Our starting design is a 124-residue nanobody, and its target is a GreA/GreB family elongation factor from Bradyrhizobium, possibly just one domain of it. At the outset, the nanobody has no well-defined position on that target. Every structure and every effect on binding here is a computed estimate, plausible perhaps, but unmeasured.

The target: MISDTTAWSSAVRLGCEVKFVEIGTSHLRRGRLVLPDETRTANCISVLSPIGTALLGLGPGQSIRWTERGRERSLAVLEVRASGVSPQT

The starting binder: QVQLQESGGGLVQAGGSLKLSCTASGLTFTIQHLGWFRQIARKKREFVASISIRTGRTNYLDSVKGRFIISRDDAKNTLYLQMNSLKPEDTAVYYCAAIEDNEGNPLLYGEIYWGQGTQVTVSS

Predicted structure:
Amino acid sequence: MISDTTAWSSAVRLGCEVKFVEIGTSHLRRGRLVLPDETRTANCISVLSPIGTALLGLGPGQSIRWTERGRERSLAVLEVRASGVSPQT
Amino acid sequence: QVQLQESGGGLVQAGGSLKLSCTASGLTFTIQHLGWFRQIARKKREFVASISIRTGRTNYLDSVKGRFIISRDDAKNTLYLQMNSLKPEDTAVYYCAAIEDNEGNPLLYGEIYWGQGTQVTVSS
Repeated sequence: MISDTTAWSSAVRLGCEVKFVEIGTSHLRRGRLVLPDETRTANCISVLSPIGTALLGLGPGQSIRWTERGRERSLAVLEVRASGVSPQT
Repeated sequence: QVQLQESGGGLVQAGGSLKLSCTASGLTFTIQHLGWFRQIARKKREFVASISIRTGRTNYLDSVKGRFIISRDDAKNTLYLQMNSLKPEDTAVYYCAAIEDNEGNPLLYGEIYWGQGTQVTVSS
């Protein structure tokens, strides 16, 4: 498959690539949401992690605040891209 | 050195309008988004709007969609936020932000550069 059909997504779900800002760290981060048992070396975010759980269901321009181990954390989503599906299986 | 300076804040009646400006200097190639955040009293900062420098794509907090318009003037290195139909819940300190994206090395986090903030107060 040669075509790269990048589609913007209205909500973060499994397999999406997300750009987001975590307030408090003053950093932009990016990553792809994956199952915990998928082997990745970089830029993967487990859907079971606190950040992964917070990201699920958010769309571009949405933010969420949550408490983790007594600390308040907050993030804002800038972009959500549907992951390209490999044409090979 | 990235520097951001906001202006245009003030007191306005509910239903009114206000336009914020942010003059930016020292932007590098890696700054790929500009945006506005706000801090409502006793809450953490929240995202309001952003614009991609490369594509012009905009994003808005759901509660401000249709009321707020982000734009920029490249010739003046100025970011704007037109705020219409203002509500008391929009009262906050508004921060201009320049957002770095290290696309060439995804293992490096992008820095966010903040302005000093400008107070917007919406009275009932």

Numbering runs sequentially along each chain, without an antibody scheme. Each design modifies the running best and is compared with it.

## Design 1

We begin with N59D in the binder's CDR2 and D101M in CDR3; neither original residue has a reliable partner yet. Predicted affinity falls. The placement remains uncertain, so contacts offer no explanation, and we keep the starting design.

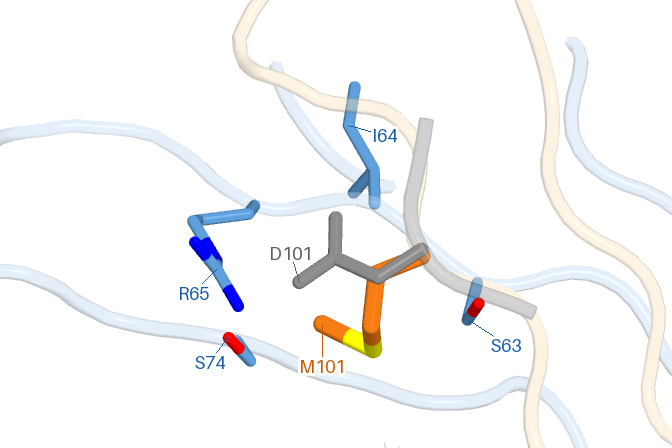
D101M near target Ser63, Ile64, Arg65 and Ser74, with the old binder laid onto the new pose; close-ups show old side chains gray, new ones orange and target residues blue. Only one of the repeated predictions is pictured each time, with dashes for its possible hydrogen bonds; some don't hold up in repeat predictions, and the text doesn't count them.

## Design 2

Next come H33F in CDR1 and L108P in CDR3, again with no established contacts. Predicted affinity rises sharply, and a definite pose appears. Phe33 nestles against target Lys19, Leu28, Leu78 and Glu79. Pro108 rests on target Arg30, Ala42 and Asn43, and forms a backbone-to-backbone hydrogen bond with Arg30. The phenyl ring may suit the leucines while proline stiffens the loop, but we cannot divide the credit. Both enter the running best.

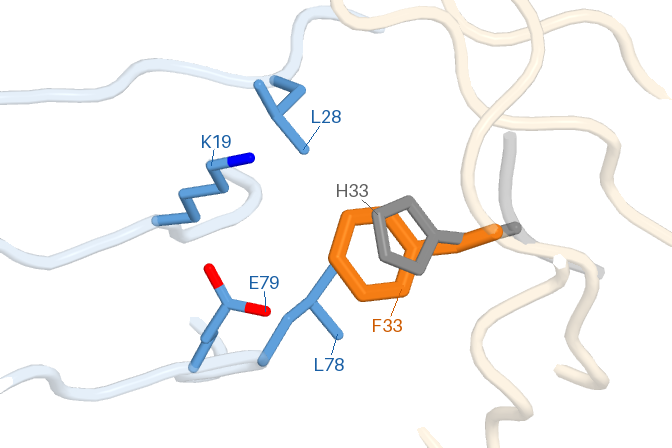
H33F with target Lys19, Leu28, Leu78 and Glu79.

## Design 3

I99T changes a CDR3 isoleucine lying against target Leu28 and Leu78. The result is a steep fall in predicted affinity. The pose becomes uncertain, probably because the smaller, polar threonine covers these greasy side chains poorly.

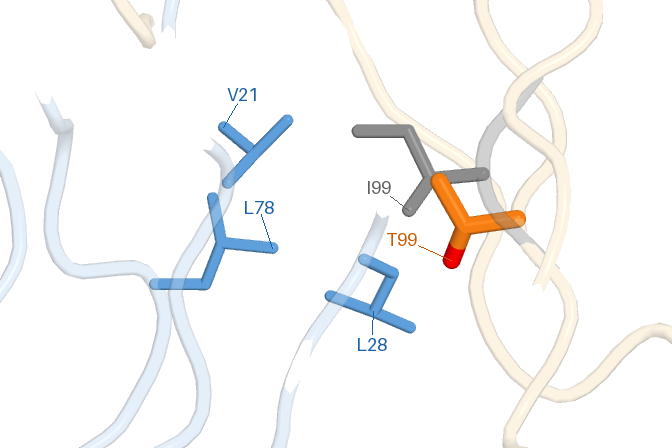
I99T with target Val21, Leu28 and Leu78.

## Design 4

L107I alters a CDR3 leucine that only grazes target Arg30. Here predicted affinity rises. Isoleucine makes just as little contact, but binder Tyr109 gains a hydrogen bond to target Arg29. Branching nearer the backbone may favor an extended loop that positions its neighbors better. Ile107 joins the running best.

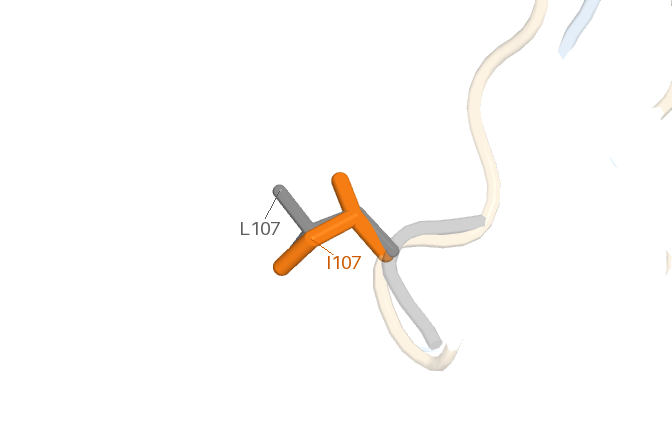
L107I, with no target residue near enough to draw.

## Design 5

N102D adds negative charge to CDR3, where the asparagine's backbone hydrogen-bonds to target Arg30. Predicted affinity holds about steady. Aspartate keeps that bond, as we might expect of a backbone contact, and the running best retains asparagine.

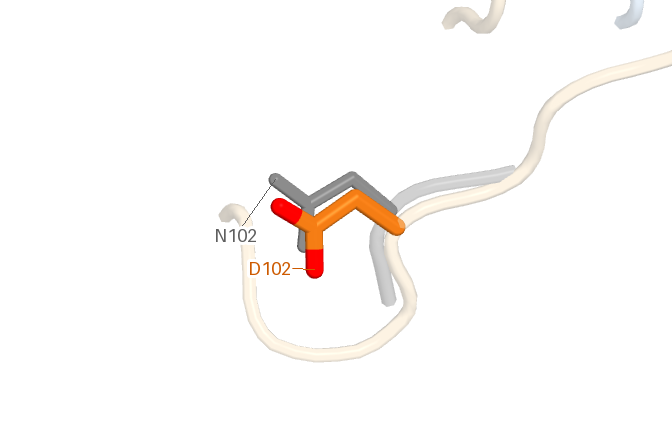
N102D, with no target residue in drawing range.

## Design 6

In CDR2, R57Y replaces an arginine that leans on target Trp8. Predicted affinity falls. Tyrosine finds no lasting partner, and the binder's framework residue Phe47 loses touch with target Gly61. Perhaps the rigid ring nudges this side of the binder out of place.

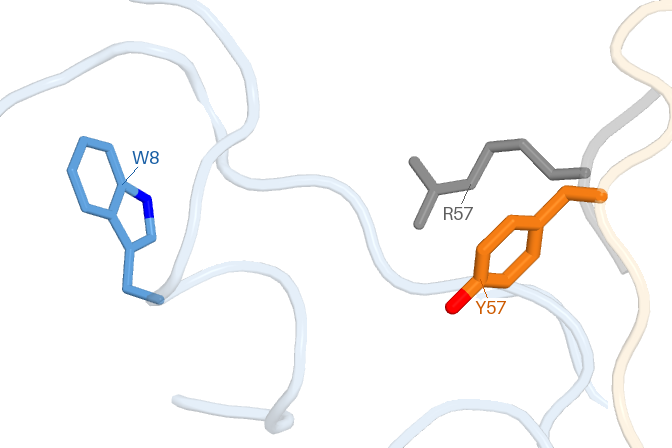
R57Y beside target Trp8.

## Design 7

Nearby, N59W replaces an asparagine that touches target Pro60 and hydrogen-bonds to the backbone of target Leu78. We see predicted affinity fall a long way. Tryptophan lies against Pro60 and Gly61 without that bond. In CDR3, Tyr109 gains contact with target His27, while Asn102 loses its bond to Arg30. Such distant changes suggest that the bulky ring shifts the whole binder.

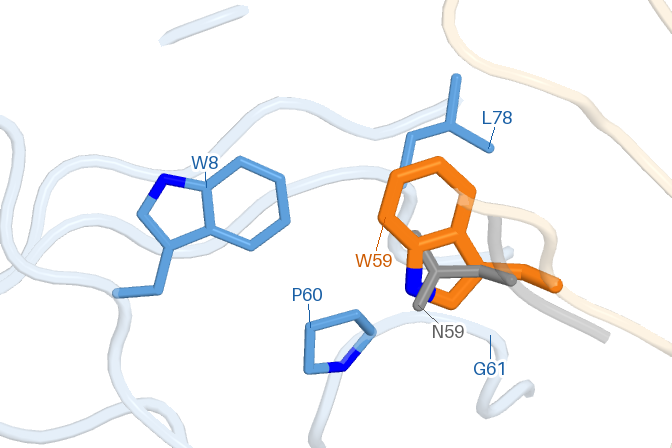
N59W with target Trp8, Pro60, Gly61 and Leu78.

## Design 8

N105R changes another CDR3 asparagine whose backbone bonds to target Arg30. Predicted affinity falls. The new arginine merely brushes Arg30, and the bond is gone, plausibly because the two positive charges repel. Binder Arg54 also moves away from target Arg81, but easing that like-charge encounter apparently does not compensate.

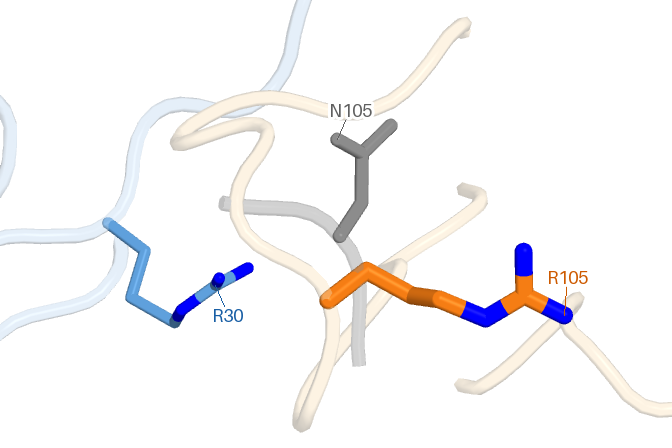
N105R beside target Arg30.

## Design 9

Now we pair I99R with Y109L. Binder Ile99 covers target Leu28 and Leu78, while Tyr109 both lies against and hydrogen-bonds to target Arg29. Predicted affinity falls steeply, leaving no dependable pose. Arginine brings charge to a hydrophobic patch, and leucine lacks tyrosine's hydroxyl; either could be responsible.

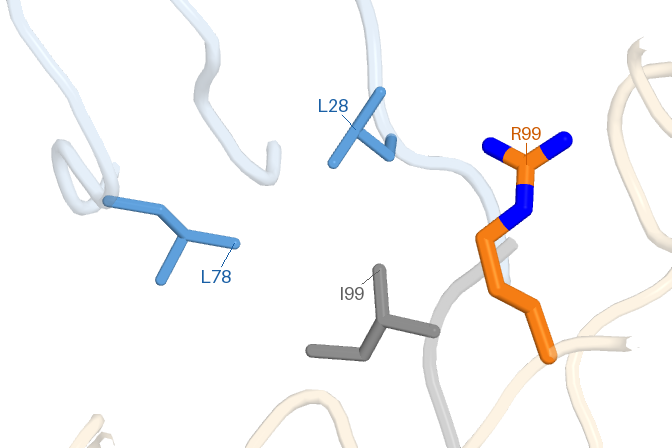
I99R with target Leu28 and Leu78, the variant laid onto the earlier pose.

## Design 10

D101N and E111K both change CDR3 acids. Asp101 touches target Lys19 and Leu28 and forms salt bridges with Lys19 and Arg30; Glu111 just skims target Ser26 and His27. The fall in predicted affinity is large, and the placement turns uncertain. Removing two negative charges and adding a positive one probably suits this basic surface badly, though neither replacement is isolated.

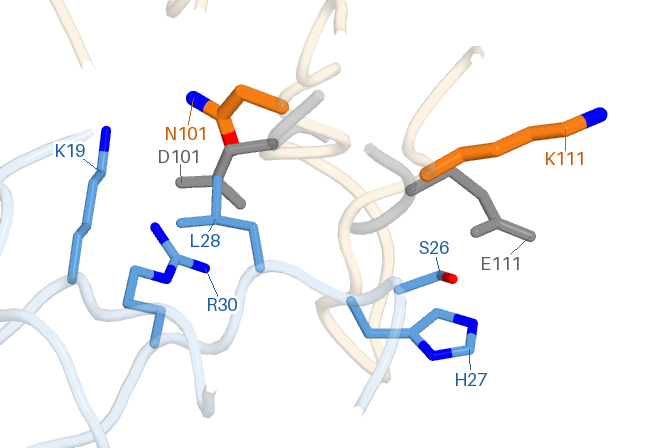
D101N and E111K with target Lys19, Ser26, His27, Leu28 and Arg30.

## Design 11

I112Y enlarges a CDR3 residue that sits against target Val21, Ser26 and His27, its backbone bonded to that of Ser26. Predicted affinity falls heavily. No clear pose survives, suggesting that the ring is too big to fit while the backbones stay paired.

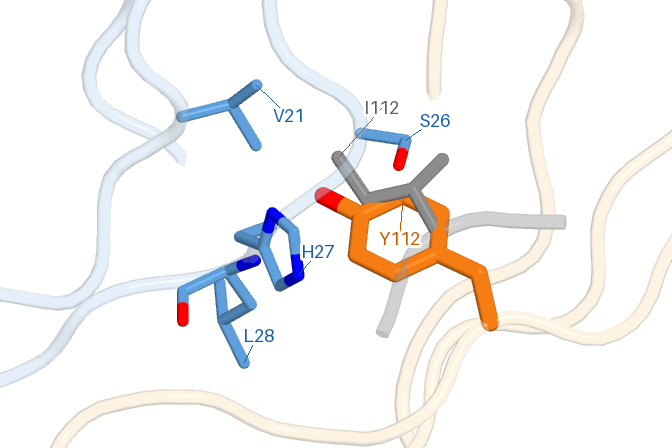
I112Y with target Val21, Ser26, His27 and Leu28.

## Design 12

I99F and D101G change the binder's isoleucine on target Leu28 and Leu78, and its aspartate bridging target Lys19 and Arg30. Predicted affinity falls far, and the pose is again unresolved. Phenylalanine may crowd the patch, while glycine gives up the salt bridges and loosens the loop. We cannot separate these effects.

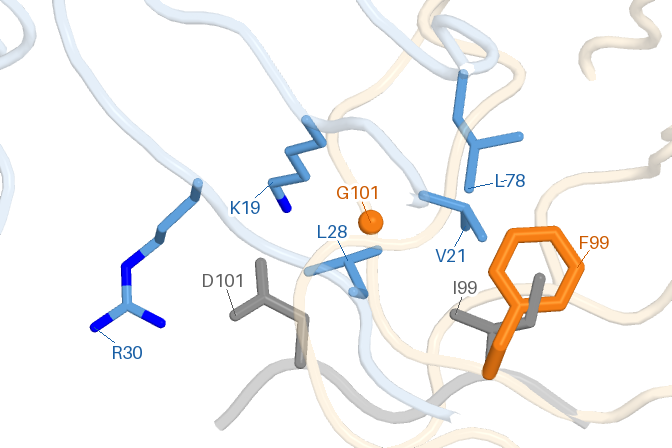
I99F and D101G with target Lys19, Val21, Leu28, Arg30 and Leu78, the variant laid onto the earlier pose.

## Design 13

I112V trims one carbon from the isoleucine facing target Val21, Ser26 and His27. This time predicted affinity rises. Valine keeps those contacts and the backbone bond to Ser26, and binder Ile99 now reaches Val21 too. A smaller side chain may let the surfaces settle closer, which fits the tyrosine result. The running best takes on Val112.

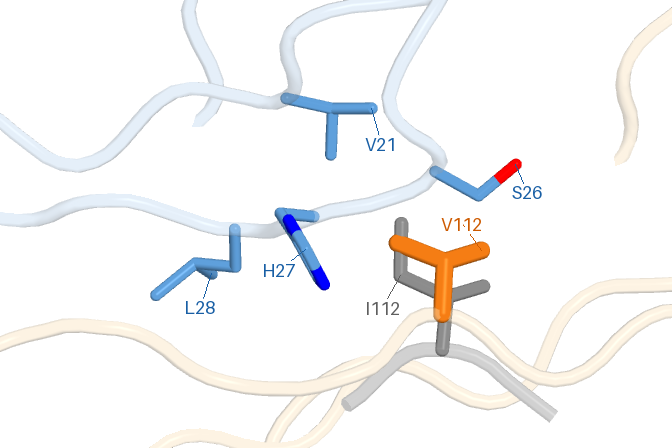
I112V with target Val21, Ser26, His27 and Leu28.

## Design 14

N102D returns alongside E111P. In the running best, Asn102 has only a glancing contact with target Arg30, and Glu111 hydrogen-bonds to target His27. Predicted affinity takes a large fall, and the binder has no settled position. Since N102D was harmless earlier, proline is the likelier cause: it removes the glutamate and could distort a stretch that pairs with the target's backbone.

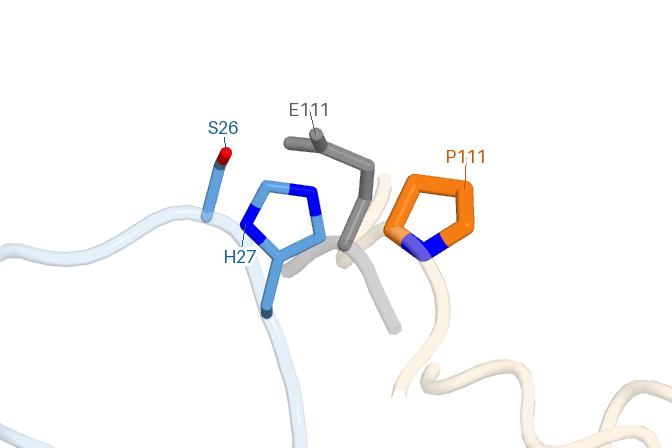
E111P with target Ser26 and His27.

## Design 15

G110S adds a side chain where the CDR3 glycine bonds backbone to backbone with target Leu28. Predicted affinity falls sharply. That bond persists, but binder Pro108 no longer rests on target Arg30, and Glu111 loses its bond to His27. Even serine may be too large here, or unable to match glycine's backbone shape.

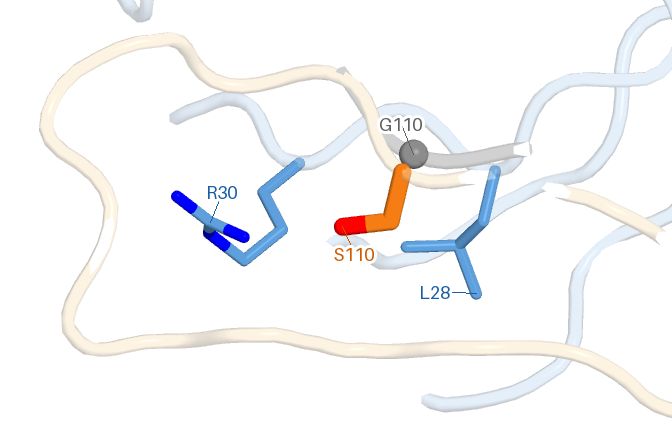
G110S with target Leu28 and Arg30.

## Design 16

We now see N102D alone in the Val112 background, where the asparagine scarcely meets target Arg30. Predicted affinity is essentially unchanged. Aspartate's backbone bonds to Arg30 without evident benefit, so Asn102 stays. This strengthens the case against proline in design 14.

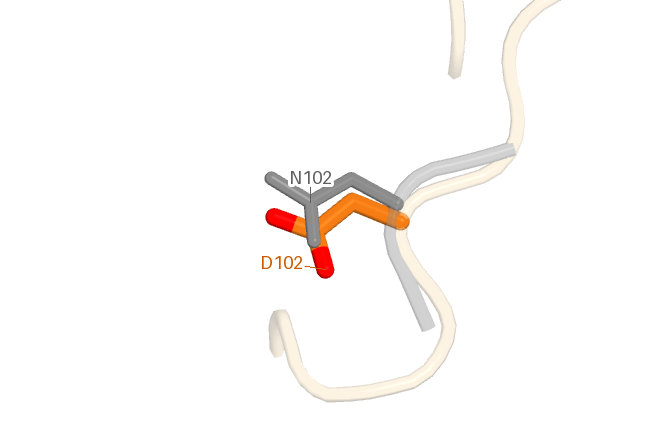
N102D, with no target residue close enough to show.

## Design 17

R57S shortens the CDR2 arginine resting on target Trp8. Predicted affinity stays about level. Serine has no consistent partner, and binder Asn59 loses its bond to the backbone of target Leu78. Both contacts therefore look dispensable, which points toward ring bulk as the trouble in designs 6 and 7. The running best keeps Arg57.

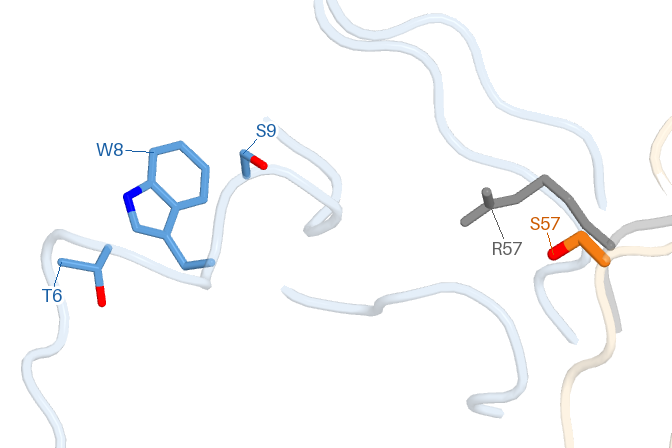
R57S with target Thr6, Trp8 and Ser9.

## The overall best

Design 13 is the best overall, carrying H33F, L107I, L108P and I112V. Its predicted affinity is far above the start's, and its modelled interface is well defined.

Its sequence: QVQLQESGGGLVQAGGSLKLSCTASGLTFTIQFLGWFRQIARKKREFVASISIRTGRTNYLDSVKGRFIISRDDAKNTLYLQMNSLKPEDTAVYYCAAIEDNEGNPIPYGEVYWGQGTQVTVSS

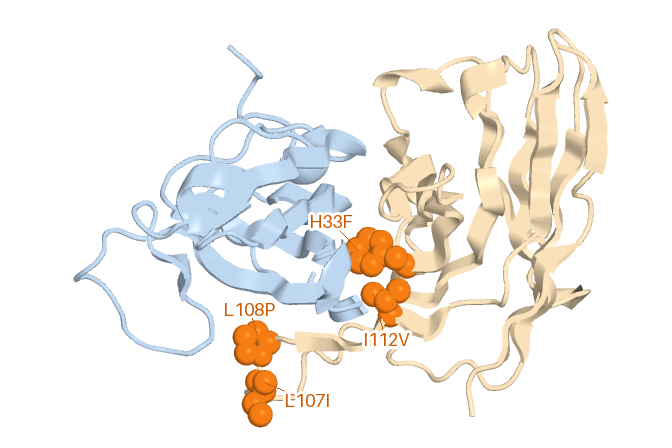
The final complex, target pale blue and binder pale orange, with side chains that differ from the start as orange spheres.

What does this target want? The predictions favor hydrophobic cover for its Val21, Leu28 and Leu78, supplied by binder Phe33, Ile99 and Val112 with framework Phe37 and Phe47. They favor acids facing target Lys19 and Arg30: Asp101 bridges both, and Glu103 also reaches Lys19. And they favor a CDR3 that runs along the target's strand from Ser26 to Arg30, pairing backbones through Pro108, Gly110 and Val112, with Ile107 alongside and Tyr109 and Glu111 adding hydrogen bonds.

In the binder, the predictions argue against large rings at 57, 59 and 112, a polar residue at 99, positive charge near target Arg30, a side chain at 110 and probably proline at 111. They leave room for serine at 57 and aspartate at 102.